# Side-chain replacements in a minibinder for a SnoaL-like protein

The target is a SnoaL-like domain-containing protein.

Target sequence: MTIAEIAKDFTELLKQGENEAAAEKYNSDDIVSYEAMEGPMAISRGKEALRQKGQWWQENNEVHGGSVEGPYVNGDQFAVRFKFDITPKATGERVTMDEVGLYTVKNGKITEERFYY

Starting binder sequence: SLALHTLMALMFAFSQGPEAFKEVKDFIKNMANLQIRKEVLKEVILARDRLKKEAKTGKDPAQAQKDFEDFDKFVKELKPAIKRLKKKLKAAQ

Predicted starting complex, target first:
Amino acid sequence: MTIAEIAKDFTELLKQGENEAAAEKYNSDDIVSYEAMEGPMAISRGKEALRQKGQWWQENNEVHGGSVEGPYVNGDQFAVRFKFDITPKATGERVTMDEVGLYTVKNGKITEERFYY
Amino acid sequence: SLALHTLMALMFAFSQGPEAFKEVKDFIKNMANLQIRKEVLKEVILARDRLKKEAKTGKDPAQAQKDFEDFDKFVKELKPAIKRLKKKLKAAQ
Repeated sequence: MTIAEIAKDFTELLKQGENEAAAEKYNSDDIVSYEAMEGPMAISRGKEALRQKGQWWQENNEVHGGSVEGPYVNGDQFAVRFKFDITPKATGERVTMDEVGLYTVKNGKITEERFYY
Repeated sequence: SLALHTLMALMFAFSQGPEAFKEVKDFIKNMANLQIRKEVLKEVILARDRLKKEAKTGKDPAQAQKDFEDFDKFVKELKPAIKRLKKKLKAAQ
């Protein structure tokens, strides 16, 4: 598959709320995830670690709505914009999450994701 | 926001165990940017206050009370740390 085909299918799964399916299909086993913050939880390594982090996020946030825009392909990377209206259970305060995810593809799999916020 | 994501990292670390929680707490206490650290404190206070409410009216009030005490202790550590950073930055001007 080309990067454009991967990015389109991955992003379409995200637009449908199929985040776990998208990750299962396209994340490499050795994927690395970088948050925009610093500190000990800013880097997560491996497909299973990301699955667990994603599951925790889904269980600890109420999603009221939002949008997934993209993909925007350049070279071996593609970007996706996420805008979600959420209430974190930890605070009970409704907020908008507005972020960009940058994904790097090698050998038909996503090997790096990097978030900007 | 960066402050919200920092709180989410703290909460995830809290769910992973006391070593992870301590590591993120220590990071937050030593953040160099005063404005970001103040914003993180606001988020931690919101989380603490929600735990206090859950200790009164929630599904597991005993656990919520324990968690509140952990977060209240952290708030009490963060406030002096912010005060020290504020003083340090003023002296450098």

All structures and binding outcomes described here are computed predictions, not measurements.

## His5Asp

Does His5Asp give the binder better predicted affinity than the starting design has? No, far poorer. His5, in the binder's first helix, lies against target Met97 and Tyr117 and hydrogen-bonds to target Glu99. The mutant cannot be placed reliably on the target, so its contacts are unknown. Aspartate probably fits badly because it removes the ring and brings a negative charge toward Glu99. The starting design remains the current lead.

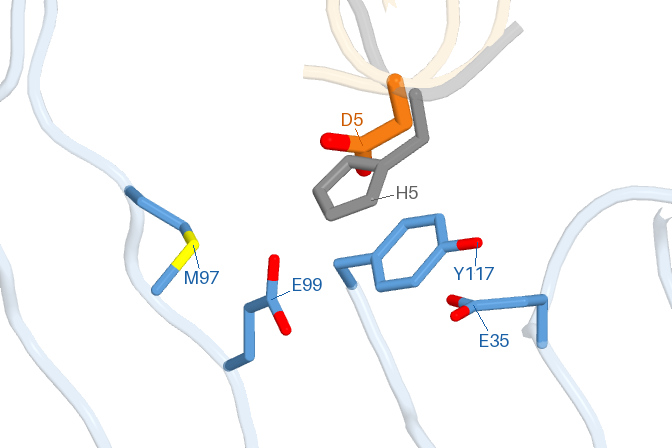
His5Asp, overlaid on the earlier design's pose near target Glu35, Met97, Glu99 and Tyr117, with the old side chain gray, the new one orange and target residues blue. Only one of the repeated predictions is pictured each time, with dashes for its possible hydrogen bonds; the description keeps to bonds found in a majority of the models.

## Ser1Thr, Thr6Ser and Phe27Arg

True or false: the mutant with Ser1Thr, Thr6Ser and Phe27Arg is predicted to bind about as well as the current lead? False; it is expected to bind worse. Binder positions 1 and 6 only graze target Tyr117 and Met37, respectively, before and after. Phe27, in the second helix, covers the target loop formed by Glu38, Gly39 and Pro40, whereas arginine finds no lasting contact. Binder Leu4 gains target Met97, while binder Ala13 loses target Met41. Losing the ring is the likeliest cause, though the replacements are not separated. None is kept.

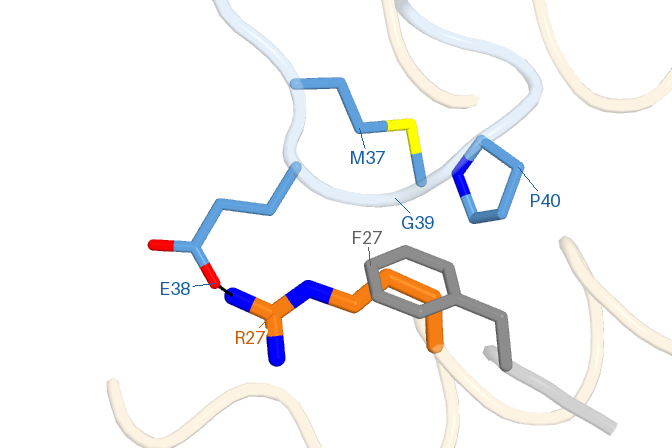
Phe27Arg beside target Met37, Glu38, Gly39 and Pro40.

## Ala47Val

Is Ala47Val predicted to strengthen or weaken binding? It is predicted to strengthen it. Ala47, in the binder's third helix, scarcely reaches target Ala90 and Thr91, while valine sits against Ala90. Its extra methyl groups plausibly fill a small gap beside this loop. Elsewhere, binder Leu4 gains contact with target Met97, and binder Arg50 gives up its packing against Ala90. This mutant becomes the current lead.

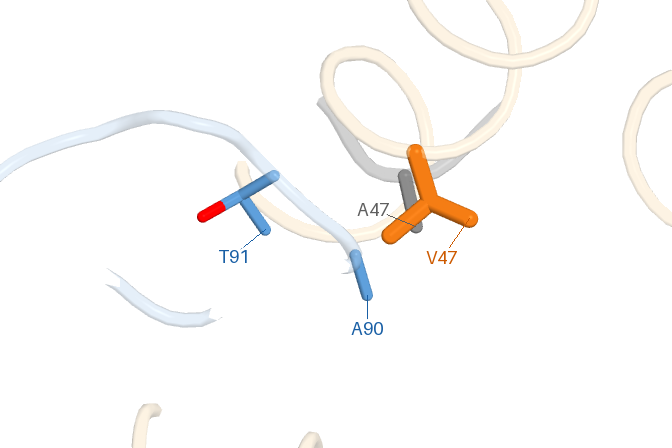
Ala47Val beside target Ala90 and Thr91.

## Ala9Pro

Does Ala9Pro raise, lower or preserve predicted binding? It lowers it sharply. Binder Ala9 nestles against target Met37 and Met41, and proline keeps only Met41. Further along the first helix, Leu2 loses target Met37 and His5 loses target Met97. Proline lacks the backbone NH needed for helical hydrogen bonding, so these losses suggest a distorted helix. Ala9 stays.

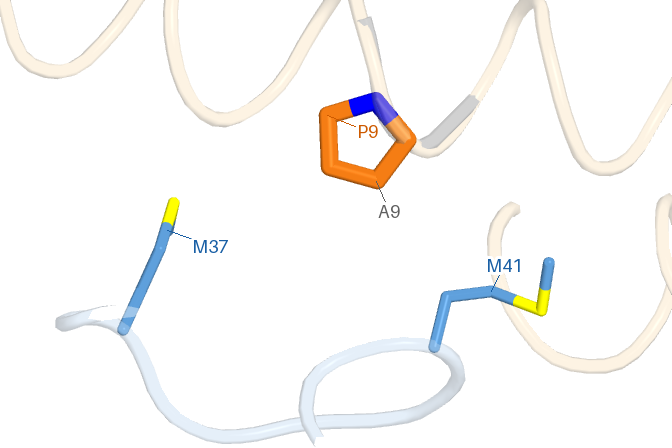
Ala9Pro with target Met37 and Met41.

## Phe27Leu

Is the Phe27Leu mutant a weaker or stronger partner for the target? Weaker, according to the prediction. Where phenylalanine spans target Glu38, Gly39 and Pro40, leucine meets only Glu38. Binder Glu23 and Val24 also lose Pro40, and target Met41 trades its contact with binder Ala13 for one with Val24. Hydrophobicity alone seems insufficient here, perhaps because a flat ring lies better on the backbone exposed around a glycine. The current lead keeps Phe27.

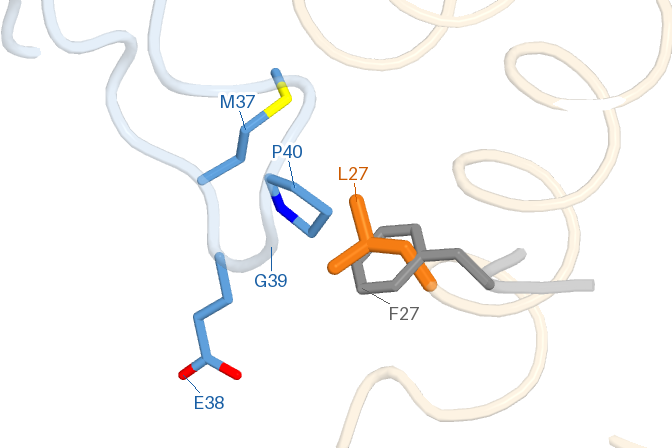
Phe27Leu with target Met37, Glu38, Gly39 and Pro40.

## Phe27Ile

Does Phe27Ile improve on the current lead's predicted affinity? No, the computed affinity is far poorer. The ring that lies along target Glu38, Gly39 and Pro40 is gone, and no trustworthy arrangement of the complex emerges. Isoleucine branches close to the backbone and has no flat face, which may suit this loop poorly, but there are no new contacts to confirm that explanation. The replacement is dropped.

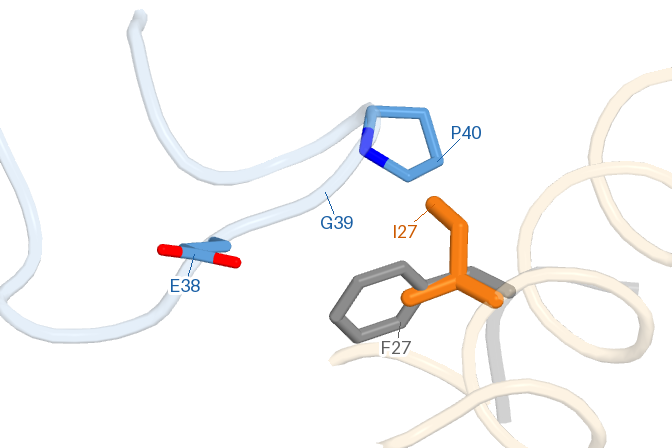
Phe27Ile, overlaid on the earlier design's pose, with target Glu38, Gly39 and Pro40.

## Phe27Tyr

True or false: the Phe27Tyr mutant and the current lead are predicted to bind about equally? True. Tyrosine preserves the packing along target Glu38, Gly39 and Pro40 and adds a hydrogen bond to the Glu38 backbone. The shared ring appears to be what matters. The added bond brings no evident gain, possibly because its partners must give up bonds to water. Phe27 stays.

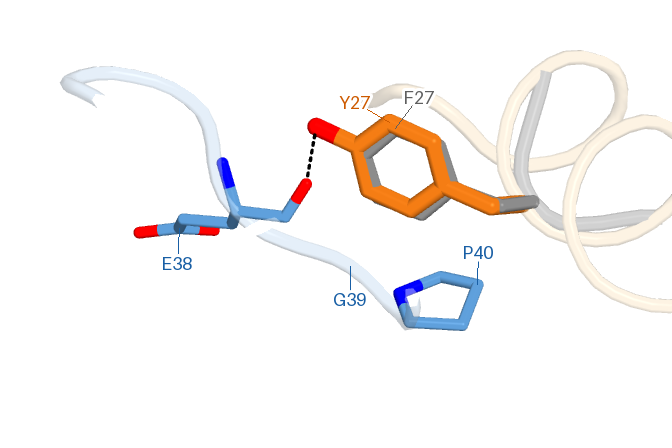
Phe27Tyr beside target Glu38, Gly39 and Pro40.

## Met8Gln

Is Met8Gln predicted to strengthen or weaken binding? Neither; it stays about the same. In the current lead, Met8 extends from the first helix to target Trp56, Asn61 and Pro88. Glutamine, similar in length but polar, exchanges that packing for a hydrogen bond to Asn61. The two kinds of interaction may roughly offset each other on this partly polar surface. The replacement is not carried forward.

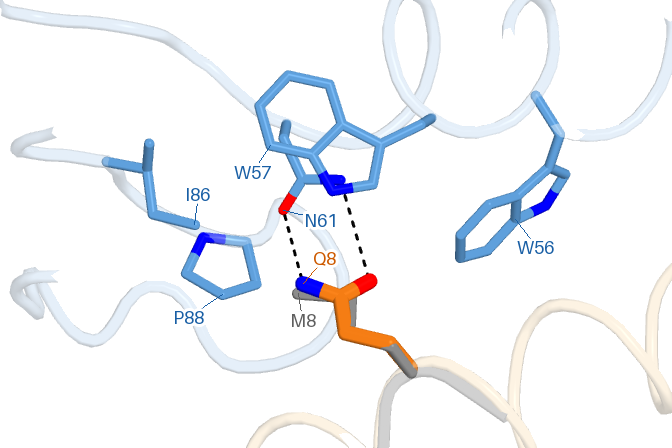
Met8Gln among target Trp56, Trp57, Asn61, Ile86 and Pro88.

## Leu2Ile

Does Leu2Ile raise, lower or preserve predicted binding? It raises it. Leu2, at the beginning of the binder's first helix, rests on target Met37, while isoleucine also reaches target Ala36 and Tyr117. The two side chains are the same size, so the benefit probably comes from shape, with the relocated branch fitting this patch better. Binder Phe12 and Ala13 lose contact with target Met41, but the mutant still becomes the current lead, carrying both Ile2 and Val47.

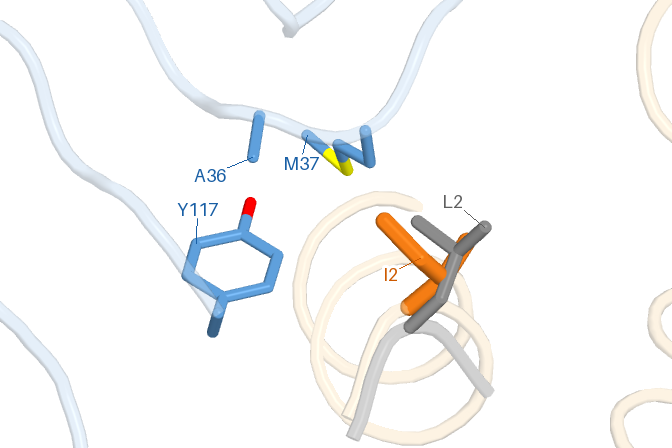
Leu2Ile with target Ala36, Met37 and Tyr117.

## Met8Phe

Is the Met8Phe mutant predicted to be a weaker or stronger partner? Apparently neither. Phenylalanine keeps methionine's contacts with target Trp56, Asn61 and Pro88 and extends to Trp57 and Met97. Binder Phe12 regains target Met41, and binder Glu43 no longer sits near the like-charged target Glu93. However, binder Ser15 loses a hydrogen bond to target Trp56, which may offset the broader packing. The current lead is unchanged.

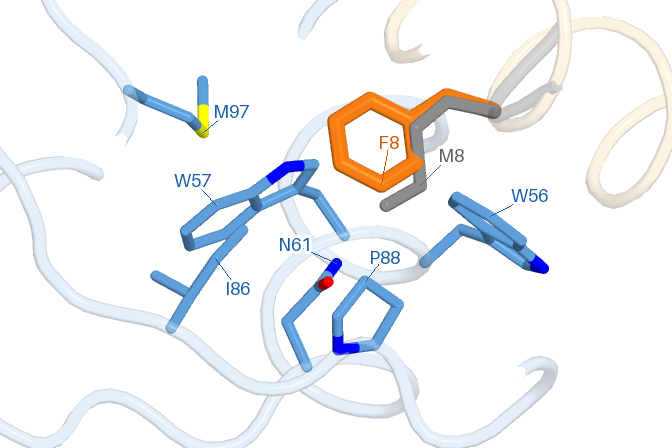
Met8Phe among target Trp56, Trp57, Asn61, Ile86, Pro88 and Met97.

## Ile2Leu, His5Arg and Phe27Tyr

Do Ile2Leu, His5Arg and Phe27Tyr together give better predicted affinity than the current lead has? No, poorer. Binder Leu2 keeps target Met37 but loses Ala36 and Tyr117. Binder Arg5 swaps the hydrogen bond to target Glu99 for a salt bridge, keeps Tyr117 and touches Met97 in place of Met37. Binder Tyr27 covers the same loop as phenylalanine.

Elsewhere, binder Met8 shifts from target Trp56 to Met97, binder Ser15 loses its bond to Trp56, and binder Val24 leaves target Pro40. Undoing Leu2Ile probably contributes, so arginine's own effect is uncertain, but its salt bridge does not rescue the combination. None is kept.

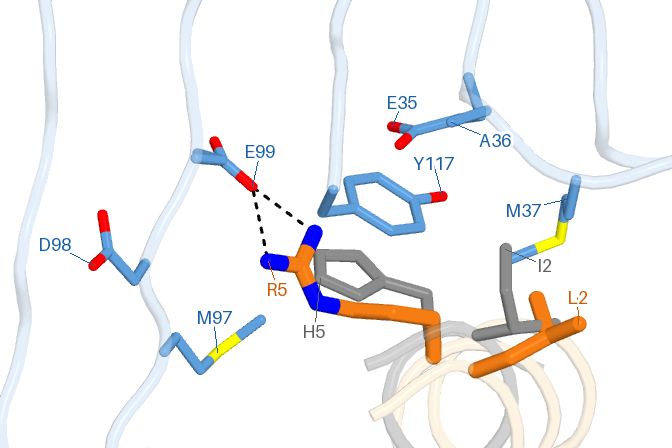
His5Arg and Ile2Leu with target Glu35, Ala36, Met37, Met97, Asp98, Glu99 and Tyr117.

## Ile2Lys, Val47Ala and Arg50Glu

True or false: the mutant with Ile2Lys, Val47Ala and Arg50Glu matches the current lead in predicted binding? False; it is expected to bind far worse. In the lead, Ile2 fits against target Ala36, Met37 and Tyr117, and Val47 against target Ala90. Binder Arg50 lies along target Ala90 and Thr91 and hydrogen-bonds to the Lys89 backbone, a bond that a charged glutamate cannot donate.

None of the new residues holds a contact, and binder Leu4, Met8 and Ala9 lose target Val95, Trp56 and Met41, respectively. Loosening the first and third helices at once likely explains the size of the drop. All three replacements are discarded.

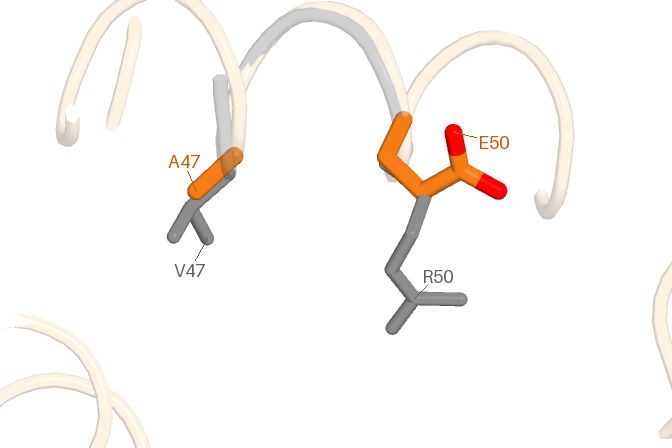
Arg50Glu and Val47Ala, with the old binder overlaid on the new pose and no target residue near enough to draw.

## Met11Val, Phe12Ile and Val47His

Are Met11Val, Phe12Ile and Val47His together predicted to strengthen or weaken binding? They are predicted to weaken it greatly. In the binder's first helix, both new residues still touch target Trp56, but Val11 loses target Ala90 and Ile12 trades target Lys53 for Met41. Binder His47 keeps Ala90 and hydrogen-bonds to its backbone.

Binder Ile2 also loses target Ala36, Ser15 loses its bond to target Trp56, Leu4 moves from target Val95 to Pro88, and Arg50 gains target Gly92. Adjacent beta-branched residues may unsettle the helix, though no single replacement can be blamed. The current lead stands.

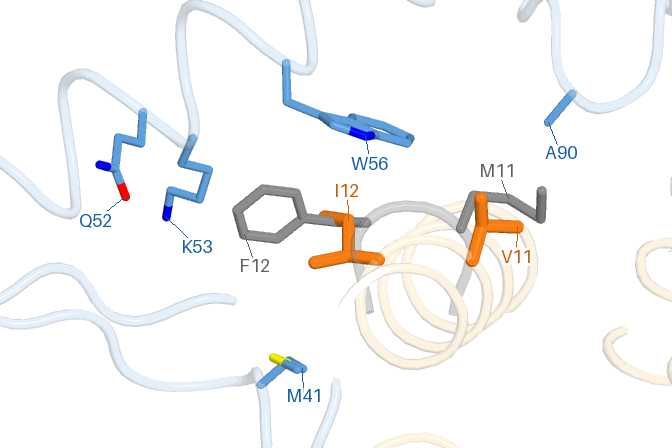
Phe12Ile and Met11Val with target Met41, Gln52, Lys53, Trp56 and Ala90.

## Glu43Leu

Does Glu43Leu raise, lower or preserve predicted binding? It preserves it. Glu43, in the binder's third helix, lies near target Glu93, another negative charge. Leucine removes that pairing but only brushes target Thr91 and Glu93. The repulsion is presumably mild, perhaps screened by water, and leucine offers little packing in return. Glu43 stays.

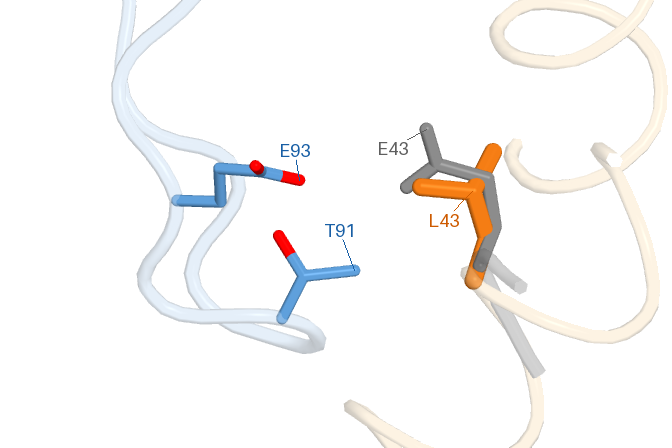
Glu43Leu near target Thr91 and Glu93.

## Ile2His, Glu23Trp and Arg50Phe

Is the mutant with Ile2His, Glu23Trp and Arg50Phe a weaker or stronger partner? Much weaker, as modelled. Binder His2 retains target Ala36 and Tyr117 and bonds to the Tyr117 backbone, but loses Met37. Binder Trp23 simply touches target Pro40, as glutamate does. Binder Phe50 only skims target Ala90, giving up Thr91 and the hydrogen bond to the Lys89 backbone. The losses at positions 2 and 50 are plausible causes, but their shares are unknown. None is kept.

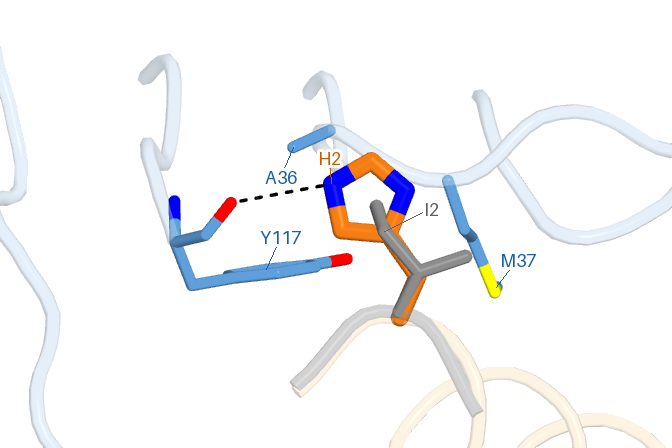
Ile2His with target Ala36, Met37 and Tyr117.

## Met11Leu

Does Met11Leu give better predicted affinity than the current lead has? No, about equal. Leucine bridges target Trp56 and Ala90 just as methionine does, suggesting that either nonpolar side chain has enough reach. Binder Ser15 loses its hydrogen bond to Trp56 with no evident net cost. The current lead is unchanged.

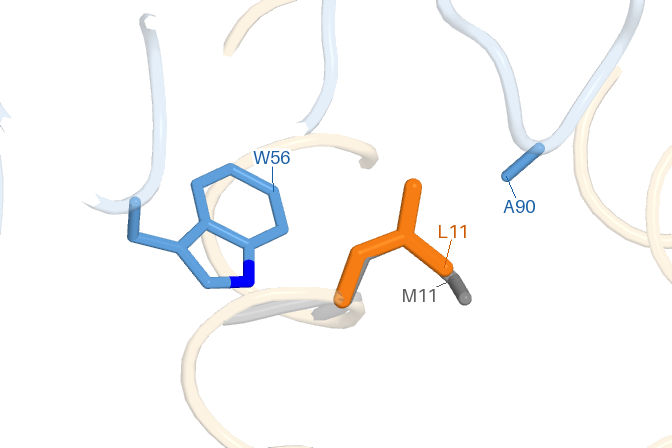
Met11Leu with target Trp56 and Ala90.

## Met8Phe, Met11Leu and Arg37Gln

True or false: the mutant with Met8Phe, Met11Leu and Arg37Gln is predicted to bind about as well as the current lead? False; it is expected to bind better. Binder Phe8 adds target Trp57 and Met97 to the existing contacts with Trp56, Asn61 and Pro88. Binder Leu11 keeps target Trp56 and Ala90, while binder Ser15 loses its bond to Trp56. Position 37, in the binder's third helix, makes no persistent contact as either arginine or glutamine.

Met8Phe and Met11Leu are each neutral alone, so they may cooperate around Trp56, or Arg37Gln may act indirectly. The contacts do not settle which. All three pass into the new current lead.

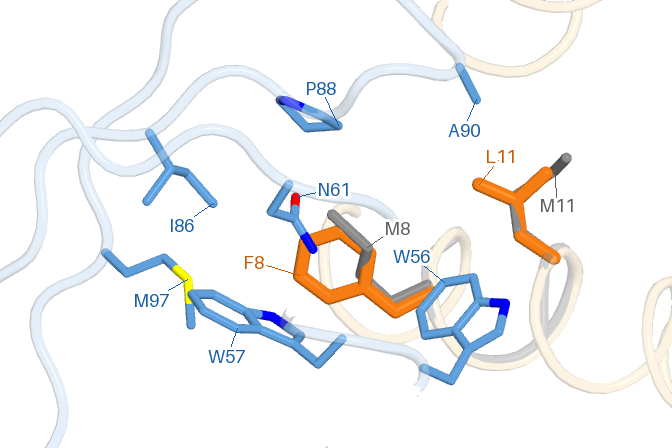
Met8Phe and Met11Leu among target Trp56, Trp57, Asn61, Ile86, Pro88, Ala90 and Met97.

## Ser15Trp

Is Ser15Trp predicted to strengthen or weaken binding? Neither; it stays about the same. In the current lead, Ser15 of the first helix makes only glancing contact with target Trp56, whereas tryptophan rests against it. Binder Phe8, Leu11 and Phe12 already meet that ring, so further coverage may have little to add. Ser15 stays.

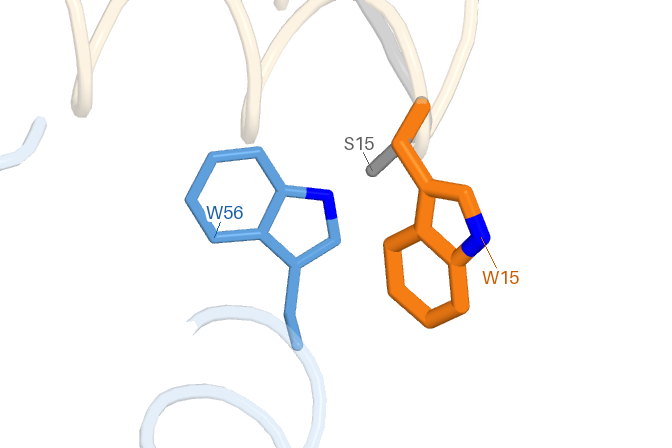
Ser15Trp beside target Trp56.

## Phe27His

Does Phe27His raise, lower or preserve predicted binding? It preserves it. Like phenylalanine, histidine lies along target Glu38, Gly39 and Pro40, and it adds a hydrogen bond to the Glu38 backbone. This polar ring substitutes where leucine and isoleucine do not, suggesting that flatness matters more here than hydrophobicity. Phe27 is retained.

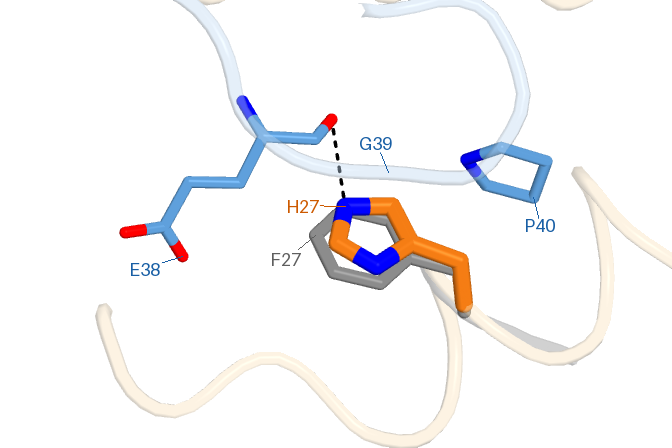
Phe27His beside target Glu38, Gly39 and Pro40.

## The resulting design and what the target wants

The best design overall carries Leu2Ile, Met8Phe, Met11Leu, Arg37Gln and Ala47Val. It is predicted to bind far better than the start, and its interface is modelled with confidence.

Final binder sequence: SIALHTLFALLFAFSQGPEAFKEVKDFIKNMANLQIQKEVLKEVILVRDRLKKEAKTGKDPAQAQKDFEDFDKFVKELKPAIKRLKKKLKAAQ

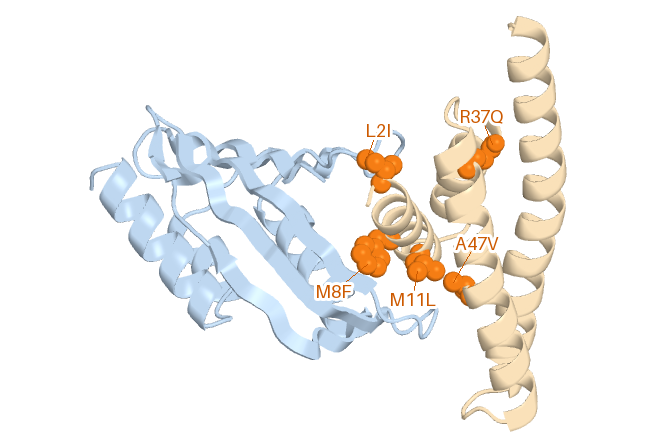
The whole final complex, with the target pale blue, the binder pale orange and side chains that differ from the start as orange spheres.

The binder's first helix carries most of the interface. The predictions favor isoleucine at position 2, against target Ala36, Met37 and Tyr117, along with histidine at 5 to bond with target Glu99 and alanine at 9 beside target Met41. Binder Leu4 adds nonpolar packing against target Val95 and Met97. Around target Trp56, the favored design has Phe8, Leu11 and Phe12, although position 8 is tolerant and the gain from Phe8 and Leu11 appears only in combination with Gln37.

On the second helix, the predictions favor a flat ring at position 27, whether phenylalanine, tyrosine or histidine, over target Glu38 to Pro40. On the third, they favor valine at 47 against target Ala90 and, on evidence from combined replacements only, arginine at 50 to reach the target's Lys89 backbone.

They disfavor aspartate at binder position 5, proline at 9, and leucine or isoleucine at 27, as well as the combination of Val11, Ile12 and His47. An added hydrogen bond, a larger side chain or the removal of a like charge does not necessarily improve predicted binding. The single replacements that do improve it are small adjustments of nonpolar shape against the target's loops.